# Reading a binder interface on a bacterial ferredoxin

## The cysteine loop and its surroundings

The most distinctive residue of this site is an isoleucine: an oily side chain in a loop, with a cysteine just before it and another two places after. The target is a ferredoxin from Bacillales, one of a family of small proteins that carry electrons on iron-sulfur clusters. What does a small helical protein need in order to sit well here? Everything below, structures and outcomes alike, is computed; none of it was measured in a laboratory.

Target sequence: MPKYAIVNQDTCIACGNCEDVAPTIFELDEEGLAYVKVDQNEGVTPITEEKLEQLEEAQEECPTDSIIVAEQPFK

Starting binder sequence: PHRRRYRKLRRYKGPLPEIIEINREHRREFIRELKESNLSKKEKERLADRKEEEAVDEVERLLDLPDEVVEEIRDIFYNSMMKLVRRQ

The predicted pose of the binder on its target:
């Protein structure tokens, strides 16, 4: 099943943990807020299979539950 | 396997939106001061330390949180500010 991801930047506390855990998936913007870099946080590009373990780990380690994963695109 | 770095905060059922907003306000003020000043790297690090302490003090003053949760918040605020310094 394909997985899609976004970061809810309204709740992101800018800790940077997801970038540390999954640097191929997440990047930080100018305010330190995380975003999914492959599609500029739009949630429309599937996360590749080999990255799914890192995605799940980053989601589990987000202190504010700001990483949202779905099995269909967000738009 | 290793699970969550900030487990105490995640499990705490208190005022998470307030903590997020306090961090955001102090982080935005910090960013503004970084842009408006001609600070050395050491001066930026000292400013980050001060902003982190101010934000934690506000959390402690306004919210009745367990010490273990406050310590995780301190770590989060510190890392948030220092990542901004390191991106200069």
């Amino acid at each position: 099943m394909p997985k899609y991801a976004i970061v809810n930047q309204d709740t992101c506390i800018a800790c940077g943990n997801c970038e540390d855990v999954a640097p191929t998936i997440f990047e930080l913007d100018e305010e330190g807020l995380a975003y999914v870099k492959v599609d500029q946080n739009e949630g429309v590009t599937p996360i590749t299979e080999e990255k799914l373990e890192q995605l799940e780990e980053a989601q589990e380690e987000c202190p504010t539950d700001s990483i949202i994963v779905a099995e269909q695109p967000f738009k | 396997p290793h699970r969550r770095r900030y487990r105490k905060l995640r499990r705490y059922k208190g005022p998470l939106p307030e903590i997020i907003e306090i961090n955001r306000e102090h982080r935005r003020e910090f960013i503004r001061e970084l842009k408006e000043s001609n600070l050395s790297k050491k001066e930026k690090e000292r400013l980050a330390d001060r902003k982190e302490e101010e934000a934690v003090d506000e959390v402690e003053r306004l919210l009745d949180l367990p010490d273990e949760v406050v310590e995780e918040i301190r770590d989060i605020f510190y890392n948030s500010m220092m990542k901004l310094v390191r991106r200069q």

The isoleucine is target Ile13. Around it lie target Cys15, Pro63 and Thr64, and beyond them many acids, including Asp10, Asp20, Glu31 and Asp65. The starting binder places Ile20 and Ile76 on Ile13 and surrounds them with arginines and lysines. Each variant below is compared with the working design, the best one so far.

## Helix 4 and the N-terminal loop

Problem: The first variant is p.Arg24Met + p.Ile76Phe + p.Leu84Phe. Binder Arg24, on helix 2, hydrogen-bonds to the backbone of target Asp10. On helix 4, Ile76 packs against target Ile13 and Pro63, while Leu84 only grazes Glu30, Glu31 and Gly32. Do larger oily groups help?

Solution: Predicted affinity falls sharply, and the working design stays as it is. The model gives no trustworthy placement for the new side chains, so contacts cannot explain the drop or divide the blame among the three edits.

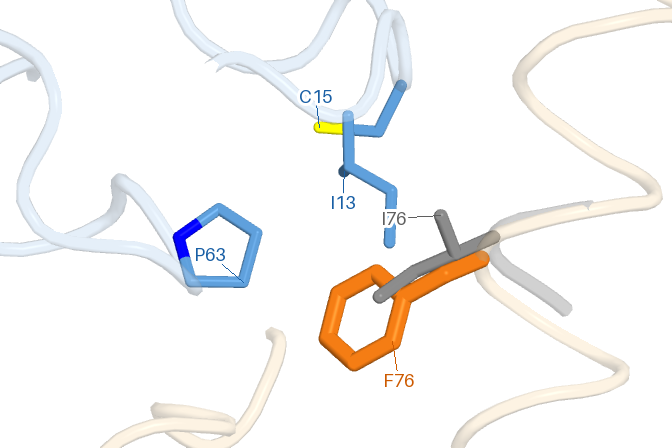
Close-up of p.Ile76Phe, old side chain gray and new one orange, with target Ile13, Cys15 and Pro63 in blue. Only one of the repeated predictions is pictured each time, with dashes for its possible hydrogen bonds; the description keeps to bonds found in a majority of the models.

Problem: Binder Lys83, on helix 4, packs on target Gly16 and Leu28 and forms a salt bridge with Asp20. The variant is p.Lys83Arg. Does the other basic side chain do more?

Solution: Predicted affinity barely moves, so lysine stays. Arg83 bridges target Glu19 as well as Asp20, but the contact with Leu28 is gone, as is that of neighboring Arg87. The gain in charge pairing probably offsets the lost packing.

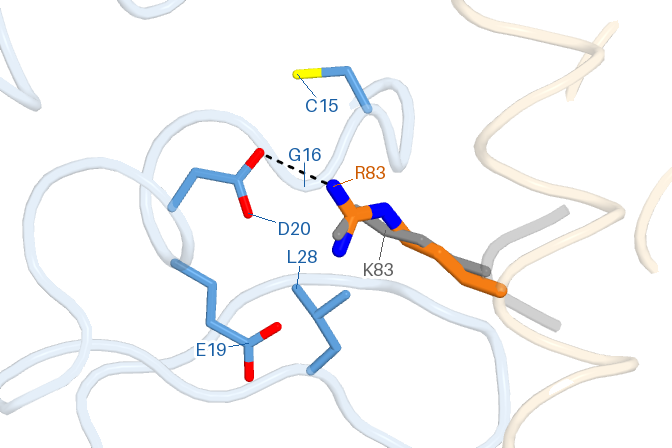
Close-up of p.Lys83Arg with target Cys15, Gly16, Glu19, Asp20 and Leu28.

Problem: Binder Arg3, in the N-terminal loop, lies at the rim and just reaches target Glu60 and Glu61. What does p.Arg3His change?

Solution: Almost nothing: the prediction is level with the working design, which keeps Arg3. His3 still brushes Glu61. A side chain with so little contact probably has little to lose.

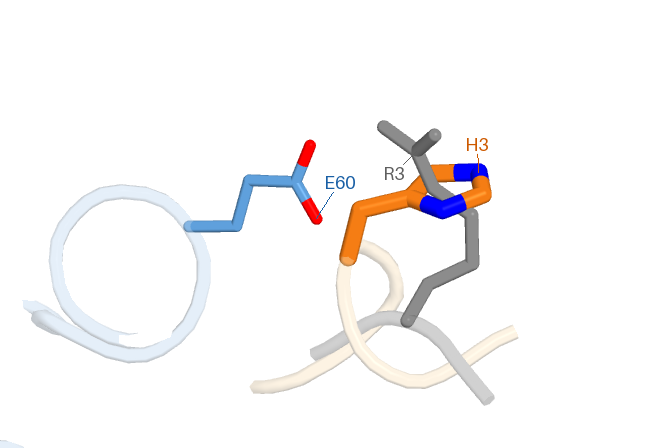
Close-up of p.Arg3His with target Glu60.

Problem: The next variant is p.Ile76Met + p.Leu84Met + p.Arg87Lys, all on helix 4. Ile76 packs on target Ile13 and Pro63, Leu84 skims Glu30, Glu31 and Gly32, and Arg87 packs on Leu28. Can flexible methionines and a lysine serve as well?

Solution: The variant is predicted to bind more weakly and is set aside. Yet Met76 adds target Cys15 to its contacts, Met84 packs on Gly32, and Lys87 pairs with Glu19 while keeping Leu28. The contacts do not explain the fall, and no single edit can be blamed.

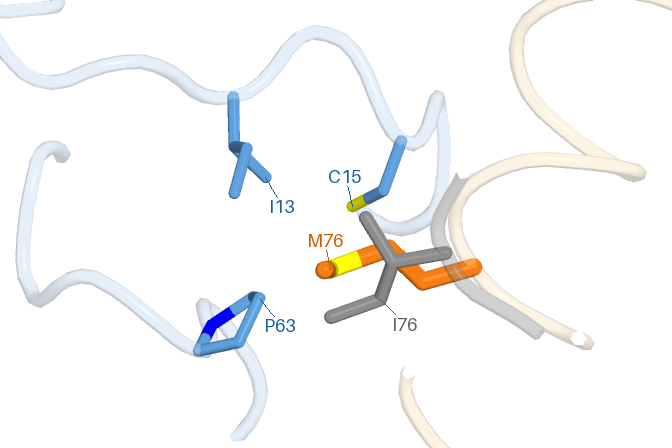
Close-up of p.Ile76Met with target Ile13, Cys15 and Pro63.

Problem: Binder Ser80, on helix 4, packs on target Ala14 and hydrogen-bonds to its backbone. The variant p.Ser80Tyr puts a large aromatic ring there. Is there a benefit?

Solution: No clear one; predicted affinity is about unchanged, and serine remains. Tyr80 spreads over target Ala14, Glu31 and Gly32 and hydrogen-bonds to the backbone of Glu31. In exchange, binder Arg27 and Arg28 lose their polar contacts with Glu31. New contacts and lost ones seem to cancel.

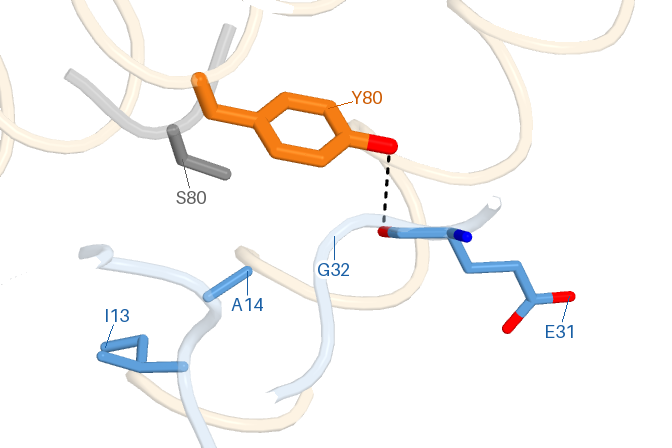
Close-up of p.Ser80Tyr with target Ile13, Ala14, Glu31 and Gly32.

## Helices 1 and 2 against the acidic rim

Problem: The variant is p.Arg4Ile + p.Leu16Lys + p.Ile31Glu. In the loop, binder Arg4 grazes target Glu60 and Glu61. On helix 2, Leu16 packs on Thr64 and Ile31 packs on Glu31. What follows from moving charge around like this?

Solution: It is predicted to bind far more weakly, and none of the edits is kept. The modelled pose is too uncertain to read. Removing a positive charge and adding a negative one beside an acidic target may contribute, but the edits came together.

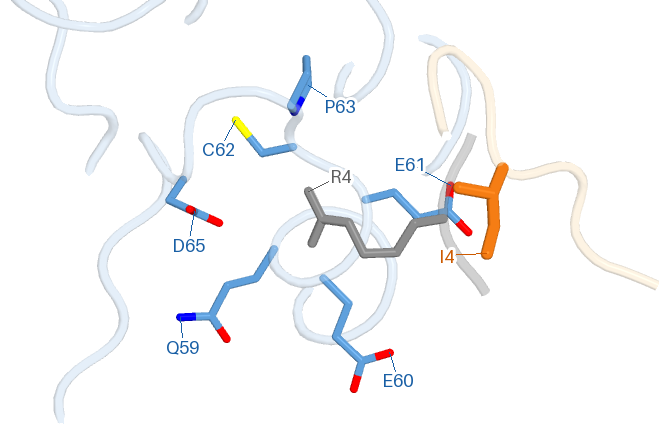
Close-up of p.Arg4Ile with target Gln59, Glu60, Glu61, Cys62, Pro63 and Asp65.

Problem: Binder Arg27, on helix 2, packs on target Ala14 and hydrogen-bonds to the backbone of Glu31. Can the shorter, uncharged side chain of p.Arg27Gln stand in?

Solution: Predicted affinity falls, so Arg27 stays. Gln27 only skims Ala14 and Glu31, and binder Arg28 loses its salt bridge with Glu31. The likely reason is that glutamine lacks the length and charge to hold this spot.

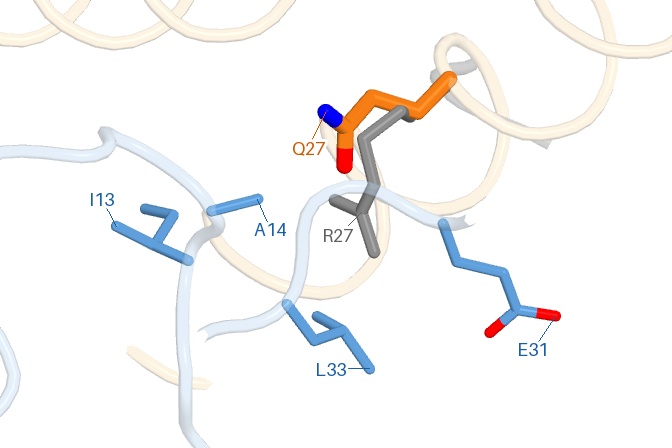
Close-up of p.Arg27Gln with target Ile13, Ala14, Glu31 and Leu33.

Problem: Binder Arg10, on helix 1, forms a salt bridge with target Asp65. The variant p.Arg10Lys keeps the positive charge on a slimmer side chain. Does that matter?

Solution: Predicted affinity rises, and Lys10 joins the working design. It keeps the bridge to Asp65, hydrogen-bonds to the backbone of target Glu60 and Cys62, and packs on Pro63. The slimmer amine probably fits this crowded corner better.

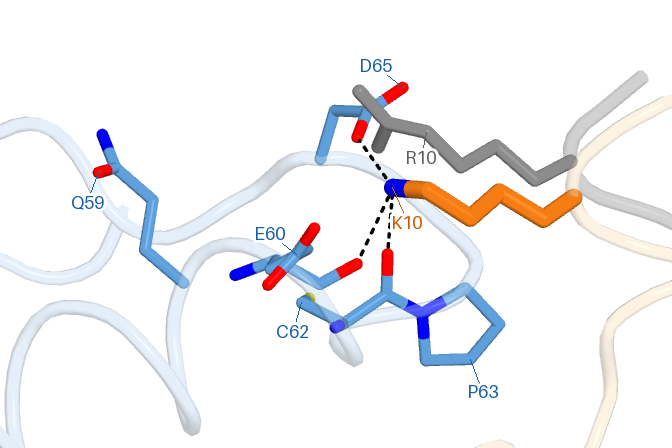
Close-up of p.Arg10Lys with target Gln59, Glu60, Cys62, Pro63 and Asp65.

## The end of helix 4 and the N-terminal arginines

Problem: Binder Arg87, near the end of helix 4, packs on target Leu28 and hydrogen-bonds to its backbone. The variant p.Arg87Ala removes nearly all of that side chain. How much is it worth?

Solution: Little, it seems: the prediction hardly shifts, and the working design keeps arginine. Ala87 makes no lasting contact with the target, so those made by Arg87 probably add little at this edge.

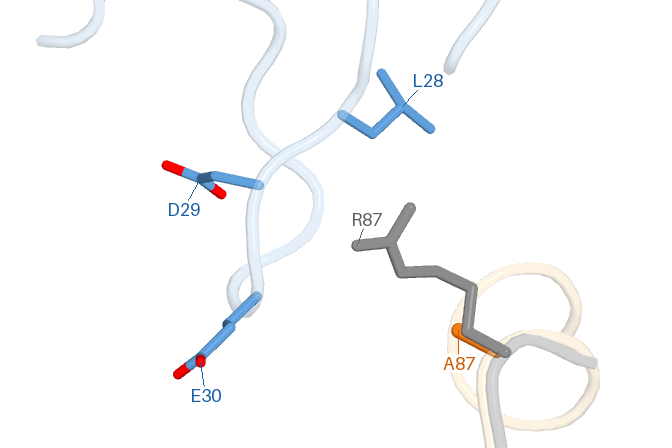
Close-up of p.Arg87Ala with target Leu28, Asp29 and Glu30.

Problem: Now p.Arg3Lys + p.Arg5Lys + p.Arg24Gln. In the working design, binder Arg3 pairs with target Glu57 and packs on Glu61; Arg5 hydrogen-bonds to Asn17 and pairs with Asp20; Arg24 hydrogen-bonds to the backbone of Asp10. Are these arginines replaceable?

Solution: Not as a set: the variant is predicted to bind more weakly and is dropped. Lys3 merely brushes Glu61 and Lys5 packs on Asn17, both without their salt bridges, while Gln24 still reaches the Asp10 backbone. Lost charge pairing is a plausible cause, though the edits cannot be separated here.

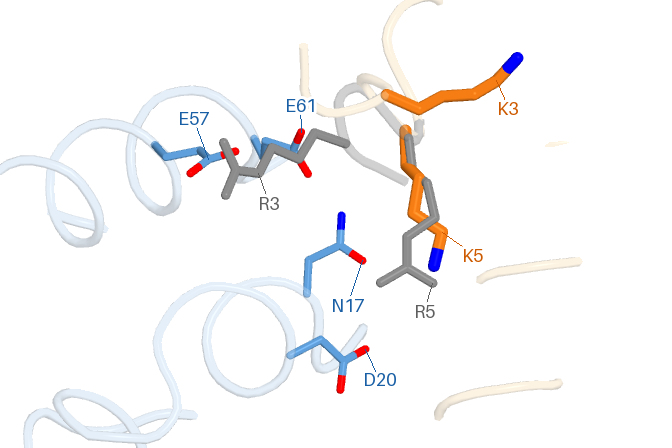
Close-up of p.Arg5Lys and p.Arg3Lys with target Asn17, Asp20, Glu57 and Glu61.

## Helix 2 beside Ile13 and Glu31

Problem: The variant is p.Leu9Asp + p.Asn23Leu + p.Arg28Leu. Binder Leu9, on helix 1, packs on target Pro63. On helix 2, Asn23 packs on Ile13 and hydrogen-bonds to its backbone, and Arg28 pairs with Glu31. What happens when polar and oily groups trade places?

Solution: Predicted affinity drops steeply, and the working design is unchanged. No reliable pose emerges, so the contacts say nothing about which edit matters most.

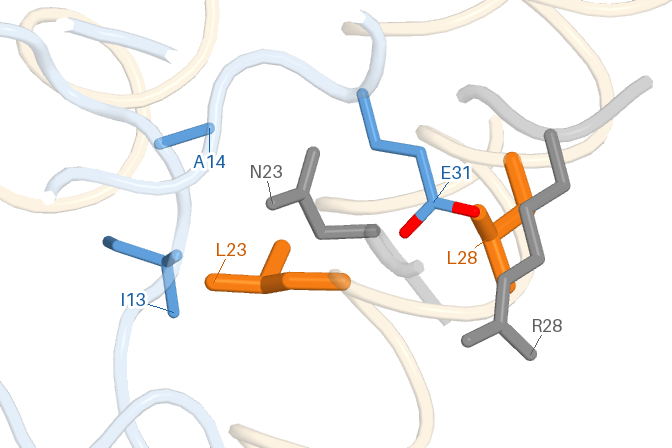
Close-up of p.Asn23Leu and p.Arg28Leu with target Ile13, Ala14 and Glu31.

Problem: One of those edits can be tested alone: p.Arg28Leu, which removes the salt bridge with target Glu31. Is that loss costly?

Solution: Apparently not. The prediction stays about level, and Arg28 is retained. Leu28 packs on Glu31 instead, which may make up for the lost charge pair. The steep drop before this therefore probably needed p.Leu9Asp, p.Asn23Leu or both.

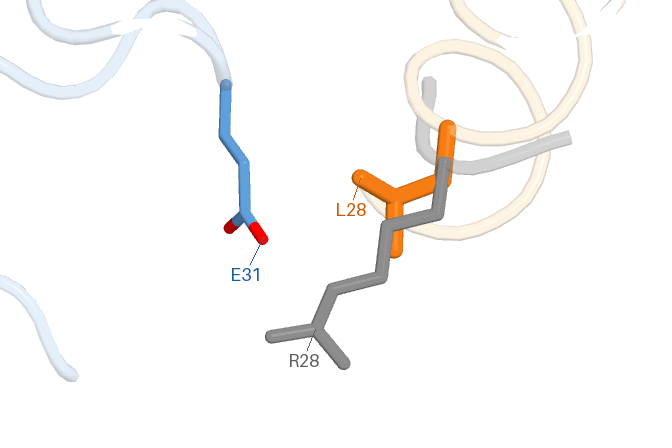
Close-up of p.Arg28Leu with target Glu31.

Problem: Another edit seen earlier in company now stands alone: p.Arg24Gln. Binder Arg24 hydrogen-bonds to the backbone of target Asp10. Will glutamine do?

Solution: The variant is predicted to bind more weakly, so arginine stays. Gln24 makes the same backbone hydrogen bond, so that contact cannot explain the fall. Losing a positive charge near Asp10 is one possible reason.

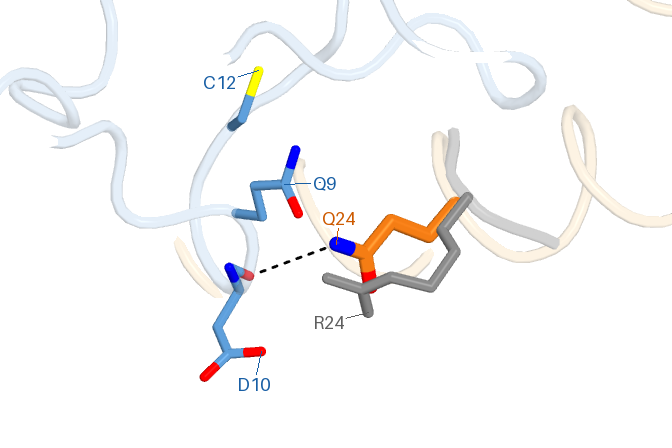
Close-up of p.Arg24Gln with target Gln9, Asp10 and Cys12.

## Helix 4 from Ile13 to Leu28

Problem: In the working design, binder Ile76 packs on target Ile13 and Cys15. The variant p.Ile76Glu puts an acid there. Can the site accept it?

Solution: Predicted affinity falls sharply, and isoleucine stays. Glu76 packs on target Pro63 but no longer on Ile13 or Cys15, and binder Tyr6 loses Cys15 and Pro63. A charged group is probably a poor partner for this oily patch.

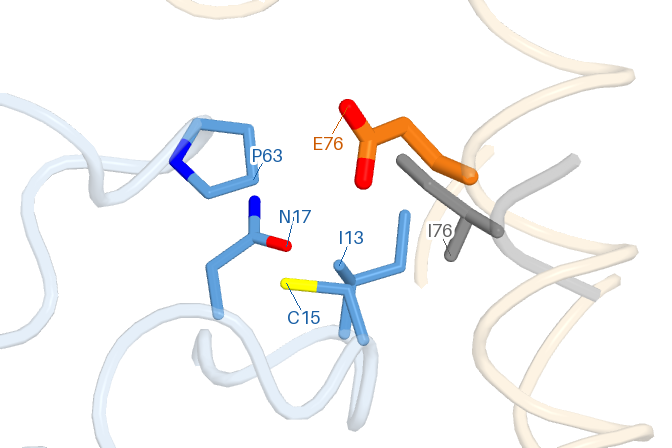
Close-up of p.Ile76Glu with target Ile13, Cys15, Asn17 and Pro63.

Problem: Return to binder Lys83, which now packs on target Gly16 and Leu28 and pairs with Glu19 and Asp20. The variant p.Lys83Tyr gives up the charge for an aromatic ring with a hydroxyl. Is that a fair trade?

Solution: Predicted affinity rises, and Tyr83 is carried forward. It packs on target Leu28 and Gly32 and hydrogen-bonds to the backbone of Leu28 and Asp29. Broader packing along this strand probably outweighs the lost salt bridges.

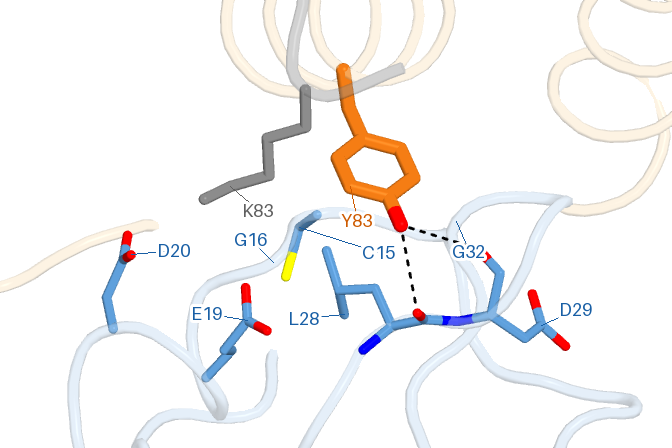
Close-up of p.Lys83Tyr with target Cys15, Gly16, Glu19, Asp20, Leu28, Asp29 and Gly32.

## Helix 2 and the rim once more

Problem: With Tyr83 in place, p.Arg28Leu is tried again. Binder Arg28 still pairs with target Glu31. Does the new background change the answer?

Solution: No; the prediction is again about even, and Arg28 remains. Leu28 packs on Glu31 as before, so packing seems able to replace the charge pair here.

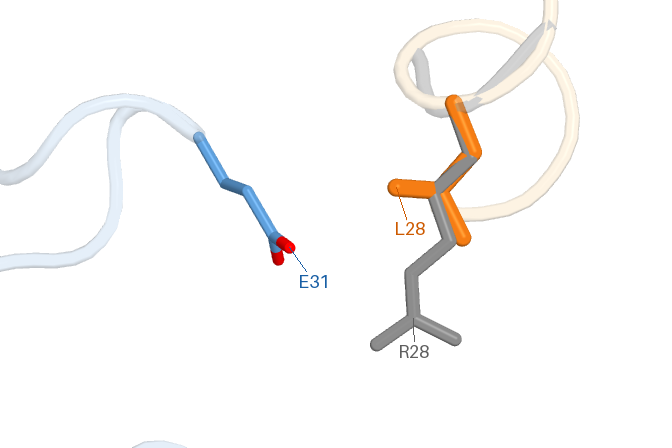
Close-up of p.Arg28Leu, in the working design with Tyr83, with target Glu31.

Problem: Binder Ile20, on helix 2, packs on target Thr11, Ile13 and Thr64. The variant p.Ile20Tyr offers a much larger side chain. Does it cover more?

Solution: It covers less, and it is predicted to bind more weakly, so Ile20 stays. Tyr20 touches Thr11 and Thr64 but not Ile13, and binder Leu16 loses Thr64. The ring is probably too bulky for this spot.

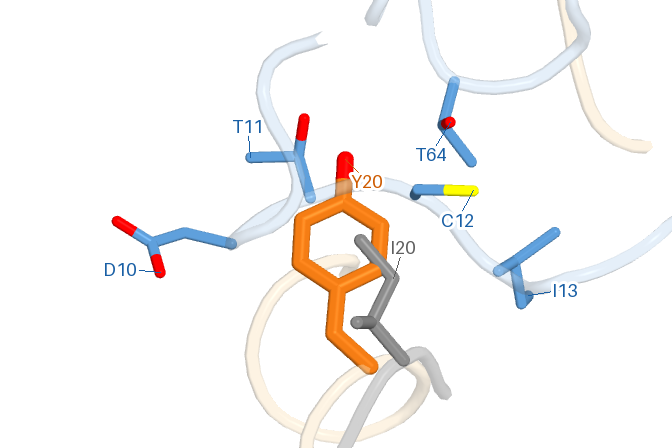
Close-up of p.Ile20Tyr with target Asp10, Thr11, Cys12, Ile13 and Thr64.

Problem: The variant is p.Arg3His + p.Leu16Ile + p.Ser80Ala. Binder Arg3 just brushes target Glu61, Leu16 packs on Thr64, and Ser80 packs on Ala14. What do three modest edits add up to?

Solution: Predicted affinity rises, and all three edits enter the working design. Their own contacts do not explain it: His3 has no stable contact, and Ile16 and Ala80 only graze Thr64 and Ala14. Elsewhere, Asn23 regains its hydrogen bond to the Ile13 backbone and Arg87 packs on Asp29. The credit cannot be assigned to any one edit.

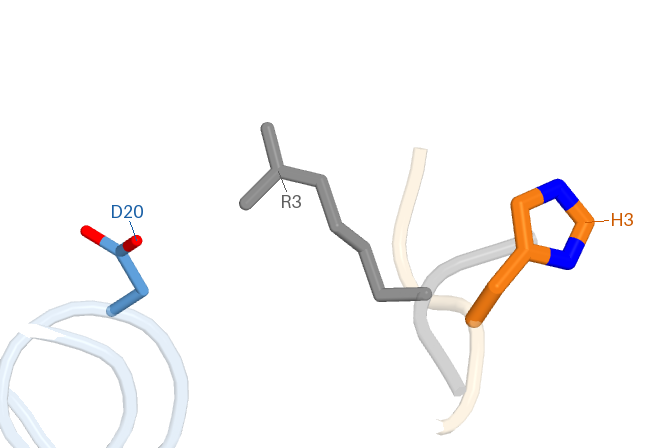
Close-up of p.Arg3His with target Asp20.

Problem: Binder Arg27 still packs on target Ala14 and hydrogen-bonds to the Glu31 backbone. Can an oily side chain, p.Arg27Leu, hold the place?

Solution: Predicted affinity falls, and arginine stays. Leu27 only skims Ala14 and cannot make the hydrogen bond; binder Arg28 also loses its salt bridge with Glu31. As with glutamine, the missing reach and charge are the likely cause.

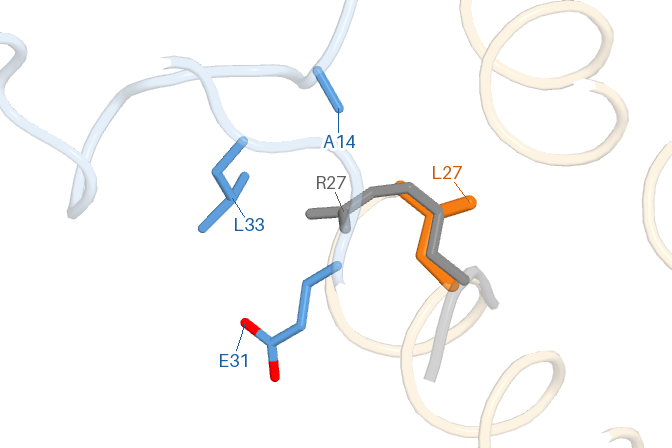
Close-up of p.Arg27Leu with target Ala14, Glu31 and Leu33.

The best design overall therefore carries p.Arg3His, p.Arg10Lys, p.Leu16Ile, p.Ser80Ala and p.Lys83Tyr. It is predicted to bind far more tightly than the start, with a confident modelled interface.

Final binder sequence: PHHRRYRKLKRYKGPIPEIIEINREHRREFIRELKESNLSKKEKERLADRKEEEAVDEVERLLDLPDEVVEEIRDIFYNAMMYLVRRQ

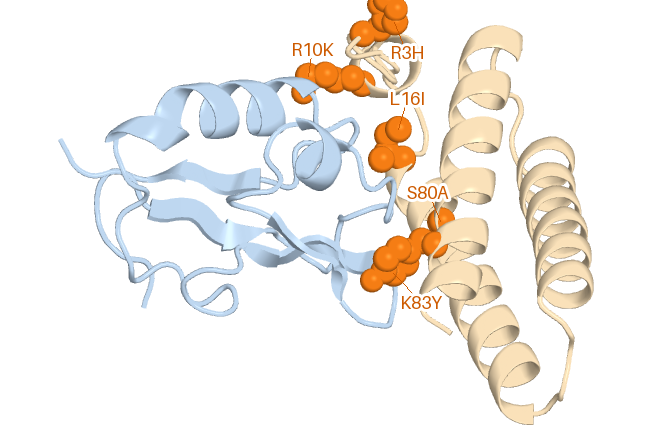
The whole final complex, target pale blue and binder pale orange, with side chains that differ from the start shown as orange spheres.

## What this target wants from a binder

The predictions favor an oily center with a basic and polar surround. At the center, binder Ile20 and Ile76 meet target Ile13. Position 20 favors isoleucine over bulky tyrosine. Position 76 favors an oily side chain over an acid; phenylalanine and methionine there appeared only in losing combinations, so their own effects remain open.

Around that center, position 27 favors arginine, since both glutamine and leucine lose the hydrogen bond to the Glu31 backbone. Position 24 also favors arginine over glutamine, though the contacts do not show why. Position 10 favors lysine, which meets Asp65, Pro63 and the backbone nearby. Position 83 favors tyrosine along Leu28, Asp29 and Gly32, while lysine and arginine rank about equally there.

Other places are more forgiving. Position 28 accepts arginine or leucine, position 87 tolerates alanine, and position 3 tolerates histidine. Position 80 accepts serine or tyrosine; its alanine, like isoleucine at 16, arrived in a winning combination and has not been tested alone.

The clearest thing to avoid is an acid at position 76. Acids at 9 and 31 are also suspect beside so acidic a target, but they were tried only alongside other edits. Keeping Asn23 is prudent for the same reason: its replacement by leucine was never isolated.